Minibinder variants against a DUF1214 domain-containing protein

The target was a DUF1214 domain-containing protein from the Terrabacteria group.

Target sequence: MPEWDPGSQKQVRDALAALFATLPDTRGMFGAAGEVDPVRRLIGAAAAWGGNPERDALYLTVDPAADDGRTPHRLTVGDVPVDGFWSVTVYNAEGYFTPNPAGAYSVNSVTAVKDADGSVMVRFGGPAGEPNHLPITPGWNYLVRLYRPRAEILDGSWTFPVAEPG

Starting binder: ETAREIYEEIQRLRAEVGIRPGRTRRKVHMAVDLADIATYLVLGSPDPESPEVIAQLRSIREEIRRLLQ

Predicted starting complex, target first:
Amino acid sequence: MPEWDPGSQKQVRDALAALFATLPDTRGMFGAAGEVDPVRRLIGAAAAWGGNPERDALYLTVDPAADDGRTPHRLTVGDVPVDGFWSVTVYNAEGYFTPNPAGAYSVNSVTAVKDADGSVMVRFGGPAGEPNHLPITPGWNYLVRLYRPRAEILDGSWTFPVAEPG
Amino acid sequence: ETAREIYEEIQRLRAEVGIRPGRTRRKVHMAVDLADIATYLVLGSPDPESPEVIAQLRSIREEIRRLLQ
């Protein structure tokens, strides 16, 4: 199934156009942290989604090797070379959320629980109640969002870790 | 209305966009983007209760509400 279709694309463009009506210039949306209003950064990234430039936001879809919904996975990440922030969101096989008691769908660099060395471990499946836990279902997959990725992400010399069984 | 109250509603609305069938995956991705930025505005900024941040959070909430329609 194509990721984009004309009806879906128009709906997104209409929503973004409403947001952009309040912003005079998209160039400042992706400047250094503290120099640019973070809402303008979001609007710029969302607007570029119809032709999303990787410098503004990079989205990495990951299909785990074992997507049966019964095999826990872990992802550990240290310093991520972004000027903005990052997040990890879990989707079901259809590309939506499956409701869960914790209401847990995402882990991000702002709210994640950090280990003593500053790294973040994201836990997919397995026991609930552990730090940074995201429930999984059969056919699950996840998307990494990297806001304002630095050059080493864009040129591939640094890559976001892939979740592994464990 | 506080930044925390707006933020919590944004997170609930983001979840609702993601659960409901019939929305395109692009709309789901946009709601997640907006909710991620709201997290940064409230928990990553030095003054989340400033009038500027509150206005931005209200704008984000309104956009996610439009994505639900």
């Amino acid at each position: 199934m194509p990721e984009w279709d004309p009806g879906s694309q128009k709906q997104v463009r209409d929503a973004l156009a409403a947001l952009f009506a309040t912003l005079p210039d998209t160039r400042g949306m992706f400047g250094a942290a503290g120099e640019v209003d973070p809402v303008r950064r979001l609007i710029g990234a969302a607007a570029a989604w119809g032709g999303n430039p990787e410098r503004d936001a990079l989205y990495l879809t990951v299909d785990p090797a074992a997507d049966d919904g019964r095999t826990p996975h872990r992802l550990t990440v240290g310093d991520v070379p972004v000027d903005g922030f990052w997040s990890v969101t879990v989707y079901n096989a259809e590309g939506y959320f499956t409701p869960n008691p914790a209401g847990a769908y995402s882990v991000n660099s702002v709210t994640a629980v950090k280990d003593a060395d500053g790294s973040v471990m994201v836990r997919f499946g397995g026991p609930a109640g552990e730090p940074n836990h995201l429930p999984i279902t059969p056919g699950w997959n996840y998307l990494v969002r990297l806001y304002r990725p630095r050059a080493e992400i864009l040129d591939g010399s640094w890559t976001f870790p892939v979740a592994e069984p464990g | 209305e506080t930044a925390r109250e707006i933020y919590e509603e944004i997170q609930r609305l983001r979840a609702e966009v993601g659960i409901r069938p019939g929305r395109t995956r692009r709309k789901v991705h946009m709601a997640v983007d907006l909710a991620d930025i709201a997290t940064y505005l409230v928990l990553g900024s030095p003054d989340p209760e400033s009038p500027e941040v509150i206005a931005q959070l209200r704008s984000i909430r309104e956009e996610i509400r439009r994505l639900l329609q």

All structures and effects described here were computed, and none was measured.

1. Changing arginine 14 to lysine and isoleucine 19 to threonine, both in helix 1, was predicted to tighten binding and gave a new baseline. Both positions still lay against target Phe97, and Thr19 kept the contact with target Pro99. The pose shifted, and binder Asp36 replaced Asp33 as hydrogen-bond partner of target Tyr147. Neither replacement could be credited alone.

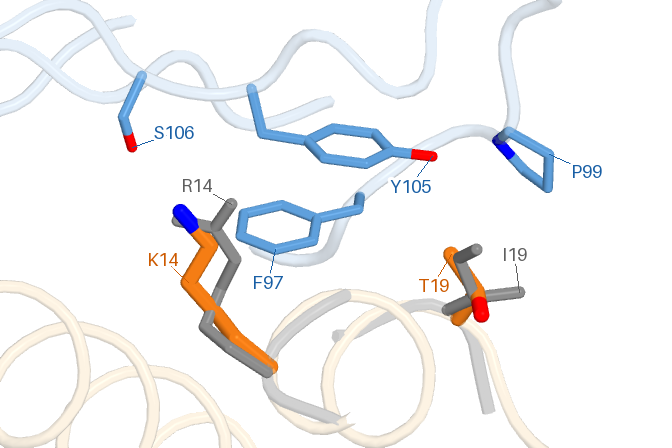
Arginine 14 to lysine and isoleucine 19 to threonine near target Phe97 and Pro99, with old side chains gray, new ones orange and target residues blue. The close-ups each come from a single predicted structure, whose polar contacts are dashed; the description keeps to bonds found in a majority of the models.

2. With aspartate 36 to asparagine in helix 2 and arginine 66 to tyrosine in helix 3, predicted binding was weaker. Like the aspartate, Asn36 hydrogen-bonded to target Ser87 and Tyr147, while position 66 had no lasting target contact either way. Losing the charge may have mattered, as may binder Val32 leaving target Thr89.

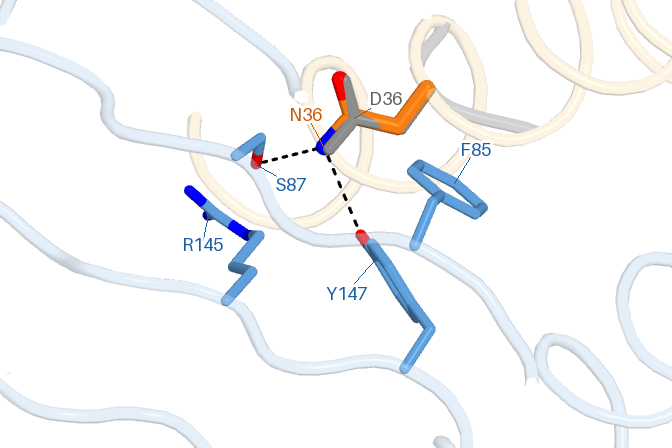
Aspartate 36 to asparagine among target Phe85, Ser87, Arg145 and Tyr147.

3. Threonine 39 to alanine, in helix 2, was predicted to bind worse. The threonine had rested on target Val110, whereas alanine only grazed Val110 and Asn108. New hydrogen bonds elsewhere apparently did not make up for the lost packing.

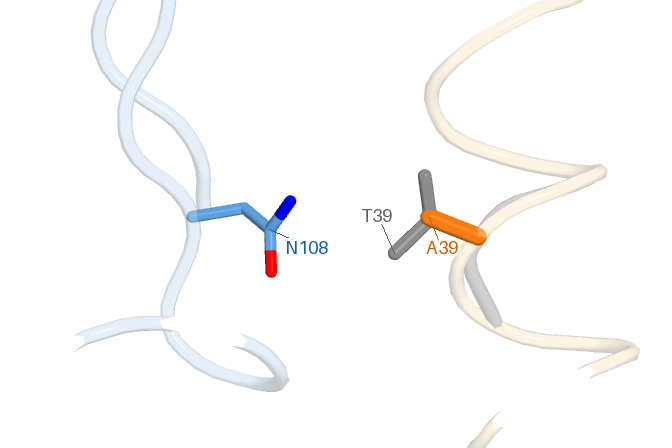
Threonine 39 to alanine beside target Asn108.

4. Predicted binding also weakened with valine 28 to leucine, early in helix 2. Both side chains met target Tyr91, Tyr96 and Phe97, but the binder shifted and its Val32 left Phe97. This aromatic cluster may have suited the shorter side chain.

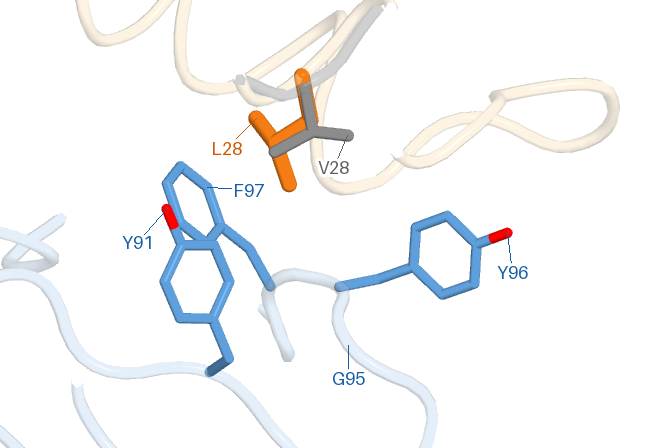
Valine 28 to leucine against target Tyr91, Tyr96 and Phe97.

5. The variant with arginine 25 to tyrosine, at the start of helix 2, was predicted to bind more weakly. Arginine had lain against target Gly95, but the ring only brushed target Tyr96. A flexible chain probably followed this loop more easily.

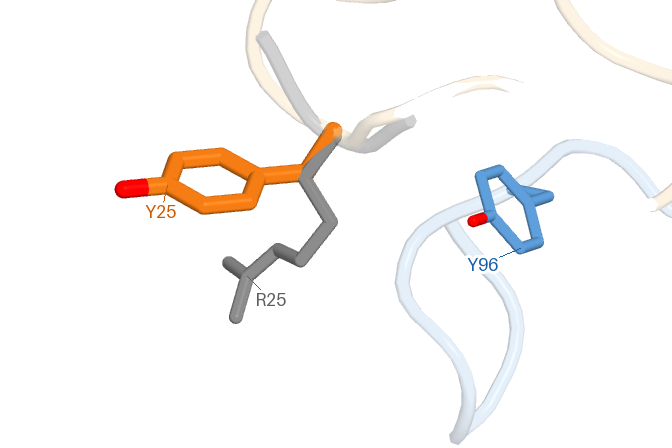
Arginine 25 to tyrosine near target Tyr96.

6. Arginine 23 to isoleucine, in the loop after helix 1, was predicted to bind better and became the baseline. Isoleucine kept the packing against target Tyr96 and restored a backbone hydrogen bond to it, while binder Lys14 gained a hydrogen bond to target Ser106. The branched side chain may have steadied the loop against the ring.

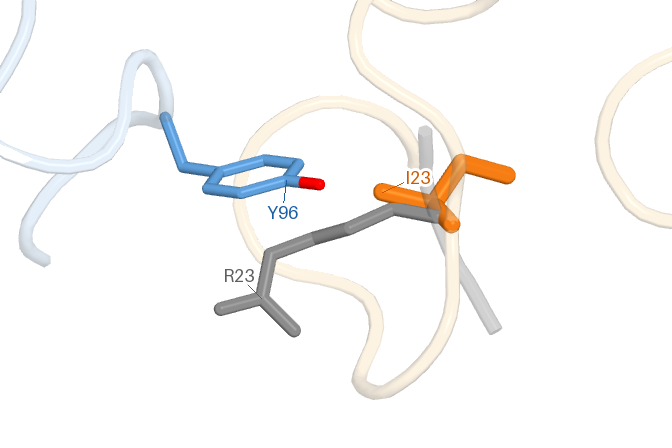
Arginine 23 to isoleucine beside target Tyr96.

7. Glutamine 56 to aspartate, in helix 3, left predicted binding about the same and was not kept. Neither residue held a consistent target contact, which probably explained the indifference to added charge.

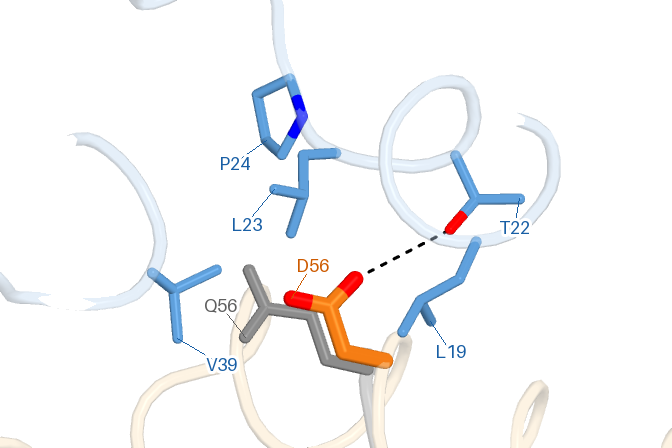
Glutamine 56 to aspartate near target Leu19, Thr22 and Leu23.

8. Together, alanine 15 to tyrosine in helix 1 and arginine 25 to glutamate in helix 2 were predicted to bind far worse. Tyr15 kept alanine's contact with target Tyr105 and added Pro99, but Glu25 let go of target Gly95 and Tyr96. Binder Lys14 also lost its hydrogen bond. Crowding at position 15 or repulsion between Glu25 and target Glu94 could have been responsible.

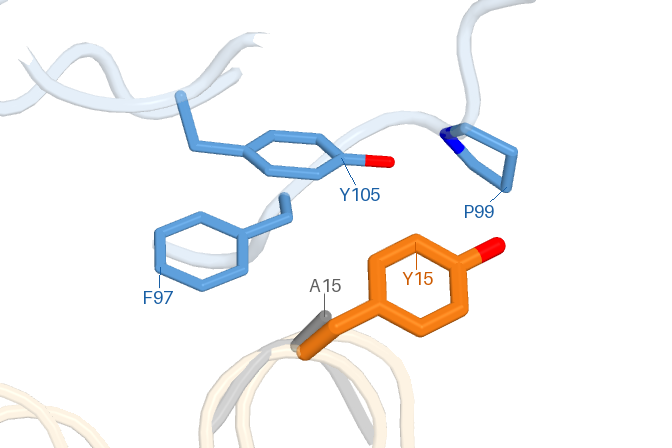
Alanine 15 to tyrosine near target Phe97, Pro99 and Tyr105.

9. Aspartate 33 to glutamate with tyrosine 40 to histidine, both in helix 2, gave much weaker predicted binding. The longer acid kept the salt bridge to target Arg145, but its hydrogen bonds moved from target Tyr59 and Tyr147 to Ser87 and Thr89. Position 40 left target Phe85 for Thr111. Charge alone seemed insufficient to preserve the fit, though either replacement could have caused the drop.

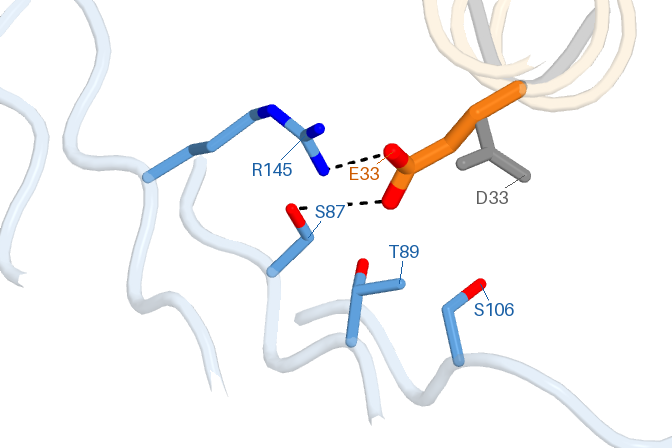
Aspartate 33 to glutamate among target Ser87, Thr89 and Arg145.

10. Predicted binding hardly changed with arginine 25 to leucine and arginine 26 to histidine, in helix 2, so the baseline stayed. Leucine covered target Gly95 and Tyr96 as arginine had, and position 26 made no steady contact before or after. Position 25 thus seemed to need packing more than positive charge.

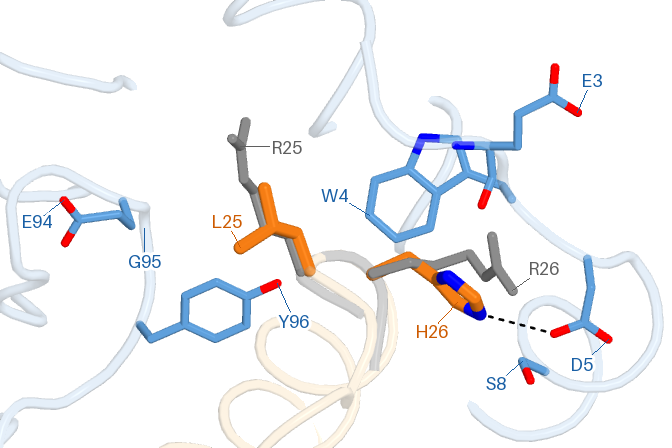
Arginine 25 to leucine and arginine 26 to histidine near target Trp4, Gly95 and Tyr96.

11. Threonine 24 to methionine, in the loop before helix 2, was predicted to bind about equally well and was set aside. Threonine had only skimmed target Tyr96, and methionine found no stable partner. Extra packing elsewhere in the shifted pose brought no evident benefit.

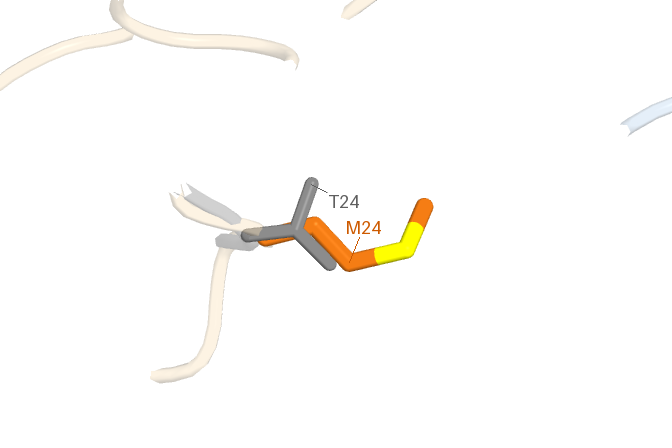
Threonine 24 to methionine, with no target residue close enough to show.

12. The replacement of aspartate 33 to tryptophan, in helix 2, was predicted to weaken binding. The indole leaned on target Tyr147, but the hydrogen bonds to target Tyr59 and Tyr147 and the salt bridge to Arg145 were gone. Made alone, this change supported the value of a small acid here.

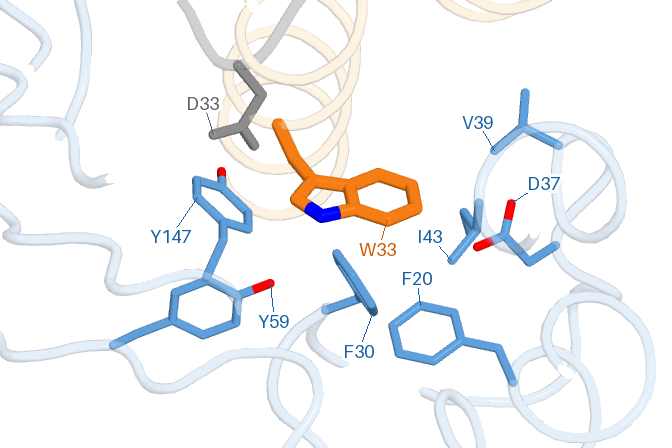
Aspartate 33 to tryptophan near target Tyr59 and Tyr147.

13. A variant combining lysine 14 to serine in helix 1 and isoleucine 23 to tyrosine in the following loop was predicted to bind far more weakly. Serine, presumably too short, lost the hydrogen bond to target Ser106 and scarcely reached Phe97. Tyr23 kept the backbone hydrogen bond to target Tyr96 but no longer packed against it. The two losses could not be weighed separately.

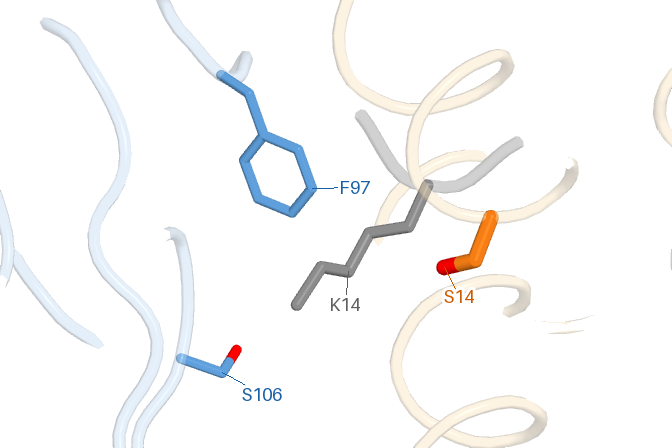
Lysine 14 to serine near target Phe97 and Ser106.

14. Methionine 30 to isoleucine, in helix 2, made little difference to predicted binding and was not carried forward. Methionine had no persistent contact in this baseline, and isoleucine only just reached target Val12 and Val39, apparently too little to matter.

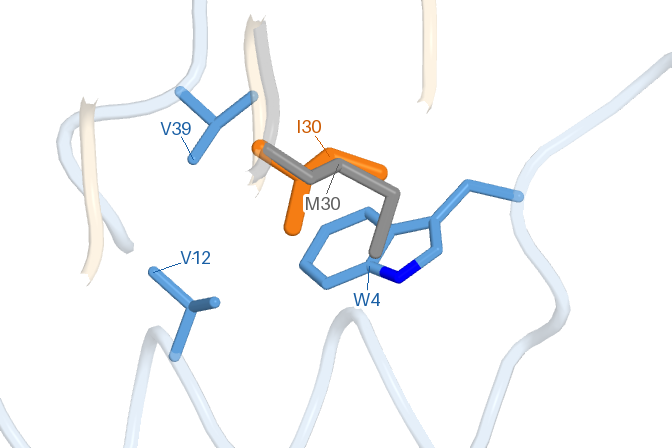
Methionine 30 to isoleucine near target Trp4, Val12 and Val39.

15. With leucine 43 to tyrosine, late in helix 2, the binder was predicted to bind more tightly, and this became the baseline. Leucine had touched target Val110 and Thr111. Tyrosine lay on Thr111 alone, while binder Tyr40 picked up Val110. The two rings may have covered this loop better, although the contacts did not settle the reason.

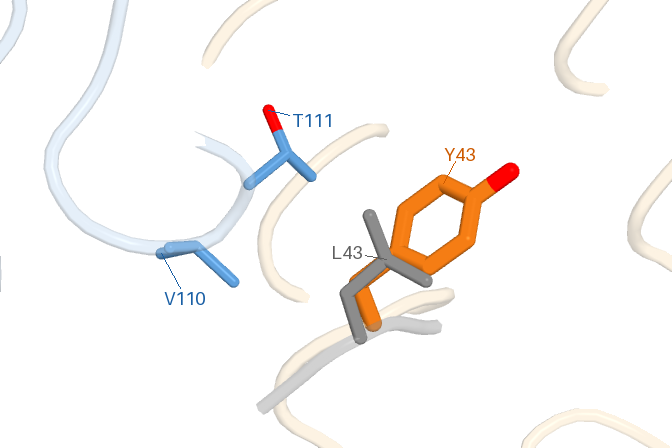
Leucine 43 to tyrosine beside target Val110 and Thr111.

16. Glycine 18 to tyrosine, in helix 1, made predicted binding much worse. Glycine had formed a backbone-to-backbone hydrogen bond with target Phe97. The ring packed against Phe97 and target Tyr105, but that bond disappeared, as did the target contacts of binder Lys14 and Ala15. The added bulk probably pushed the helix away.

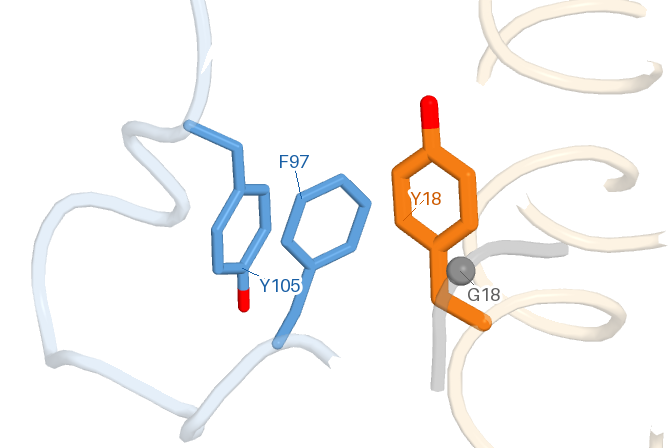
Glycine 18 to tyrosine against target Phe97 and Tyr105.

17. Tyrosine 40 to leucine and glycine 44 to valine, toward the end of helix 2, were together predicted to bind worse. Tyrosine had spanned target Pro38, Phe85 and Val110, whereas leucine reached only Phe85. Val44 packed against Val110, which glycine had merely grazed. The smaller footprint at position 40 was a plausible cause, but it was not tested alone.

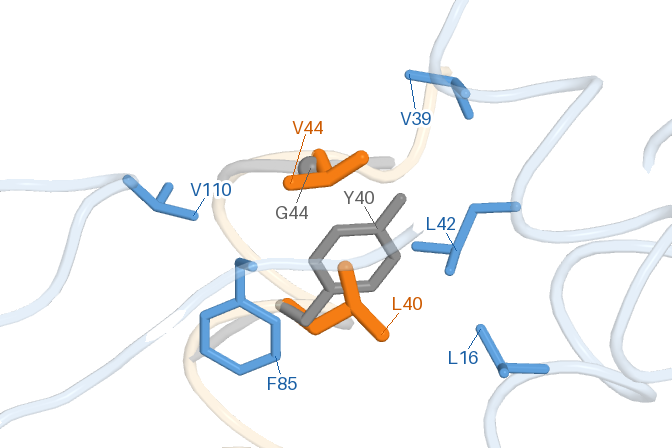
Tyrosine 40 to leucine and glycine 44 to valine near target Phe85 and Val110.

The best design was variant 15, carrying arginine 14 to lysine, isoleucine 19 to threonine, arginine 23 to isoleucine and leucine 43 to tyrosine. It was predicted to bind far better than the starting binder, with a confidently modelled interface.

Final binder: ETAREIYEEIQRLKAEVGTRPGITRRKVHMAVDLADIATYLVYGSPDPESPEVIAQLRSIREEIRRLLQ

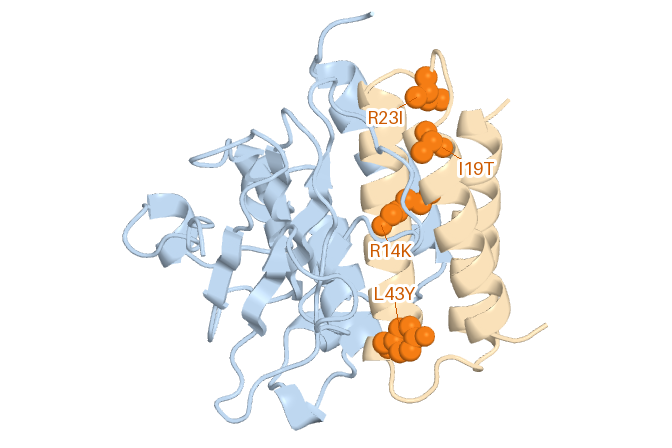
The final complex, with the target pale blue, the binder pale orange and side chains that differ from the start as orange spheres.

Along the target's loop from Gly95 to Pro99, the predictions favored a close fit. Binder Gly18 allowed the backbones to meet, Lys14 reached target Phe97 and Ser106, and Ala15 and Thr19 packed nearby. Branched Ile23 and compact Val28 suited target Tyr96, and position 25 accepted arginine or leucine. Every variant with tyrosine at binder position 15, 18, 23 or 25 was predicted to bind worse, though only 18 and 25 were changed alone.

Against the target's strands, the predictions favored short acids: binder Asp33 for target Arg145 and Tyr59 and, less certainly, Asp36 for target Ser87 and Tyr147. Binder His29 and Val32, never varied, also contacted this surface. Further along helix 2, the preferred residues were threonine over alanine at 39 and tyrosines at 40 and 43, around target Phe85, Val110 and Thr111. Binder positions 24, 26, 30 and 56 tolerated the replacements tried. Above all, the predictions favored keeping a short acid at 33, avoiding bulk at 18, and preserving the packing against target Tyr96 and Phe97.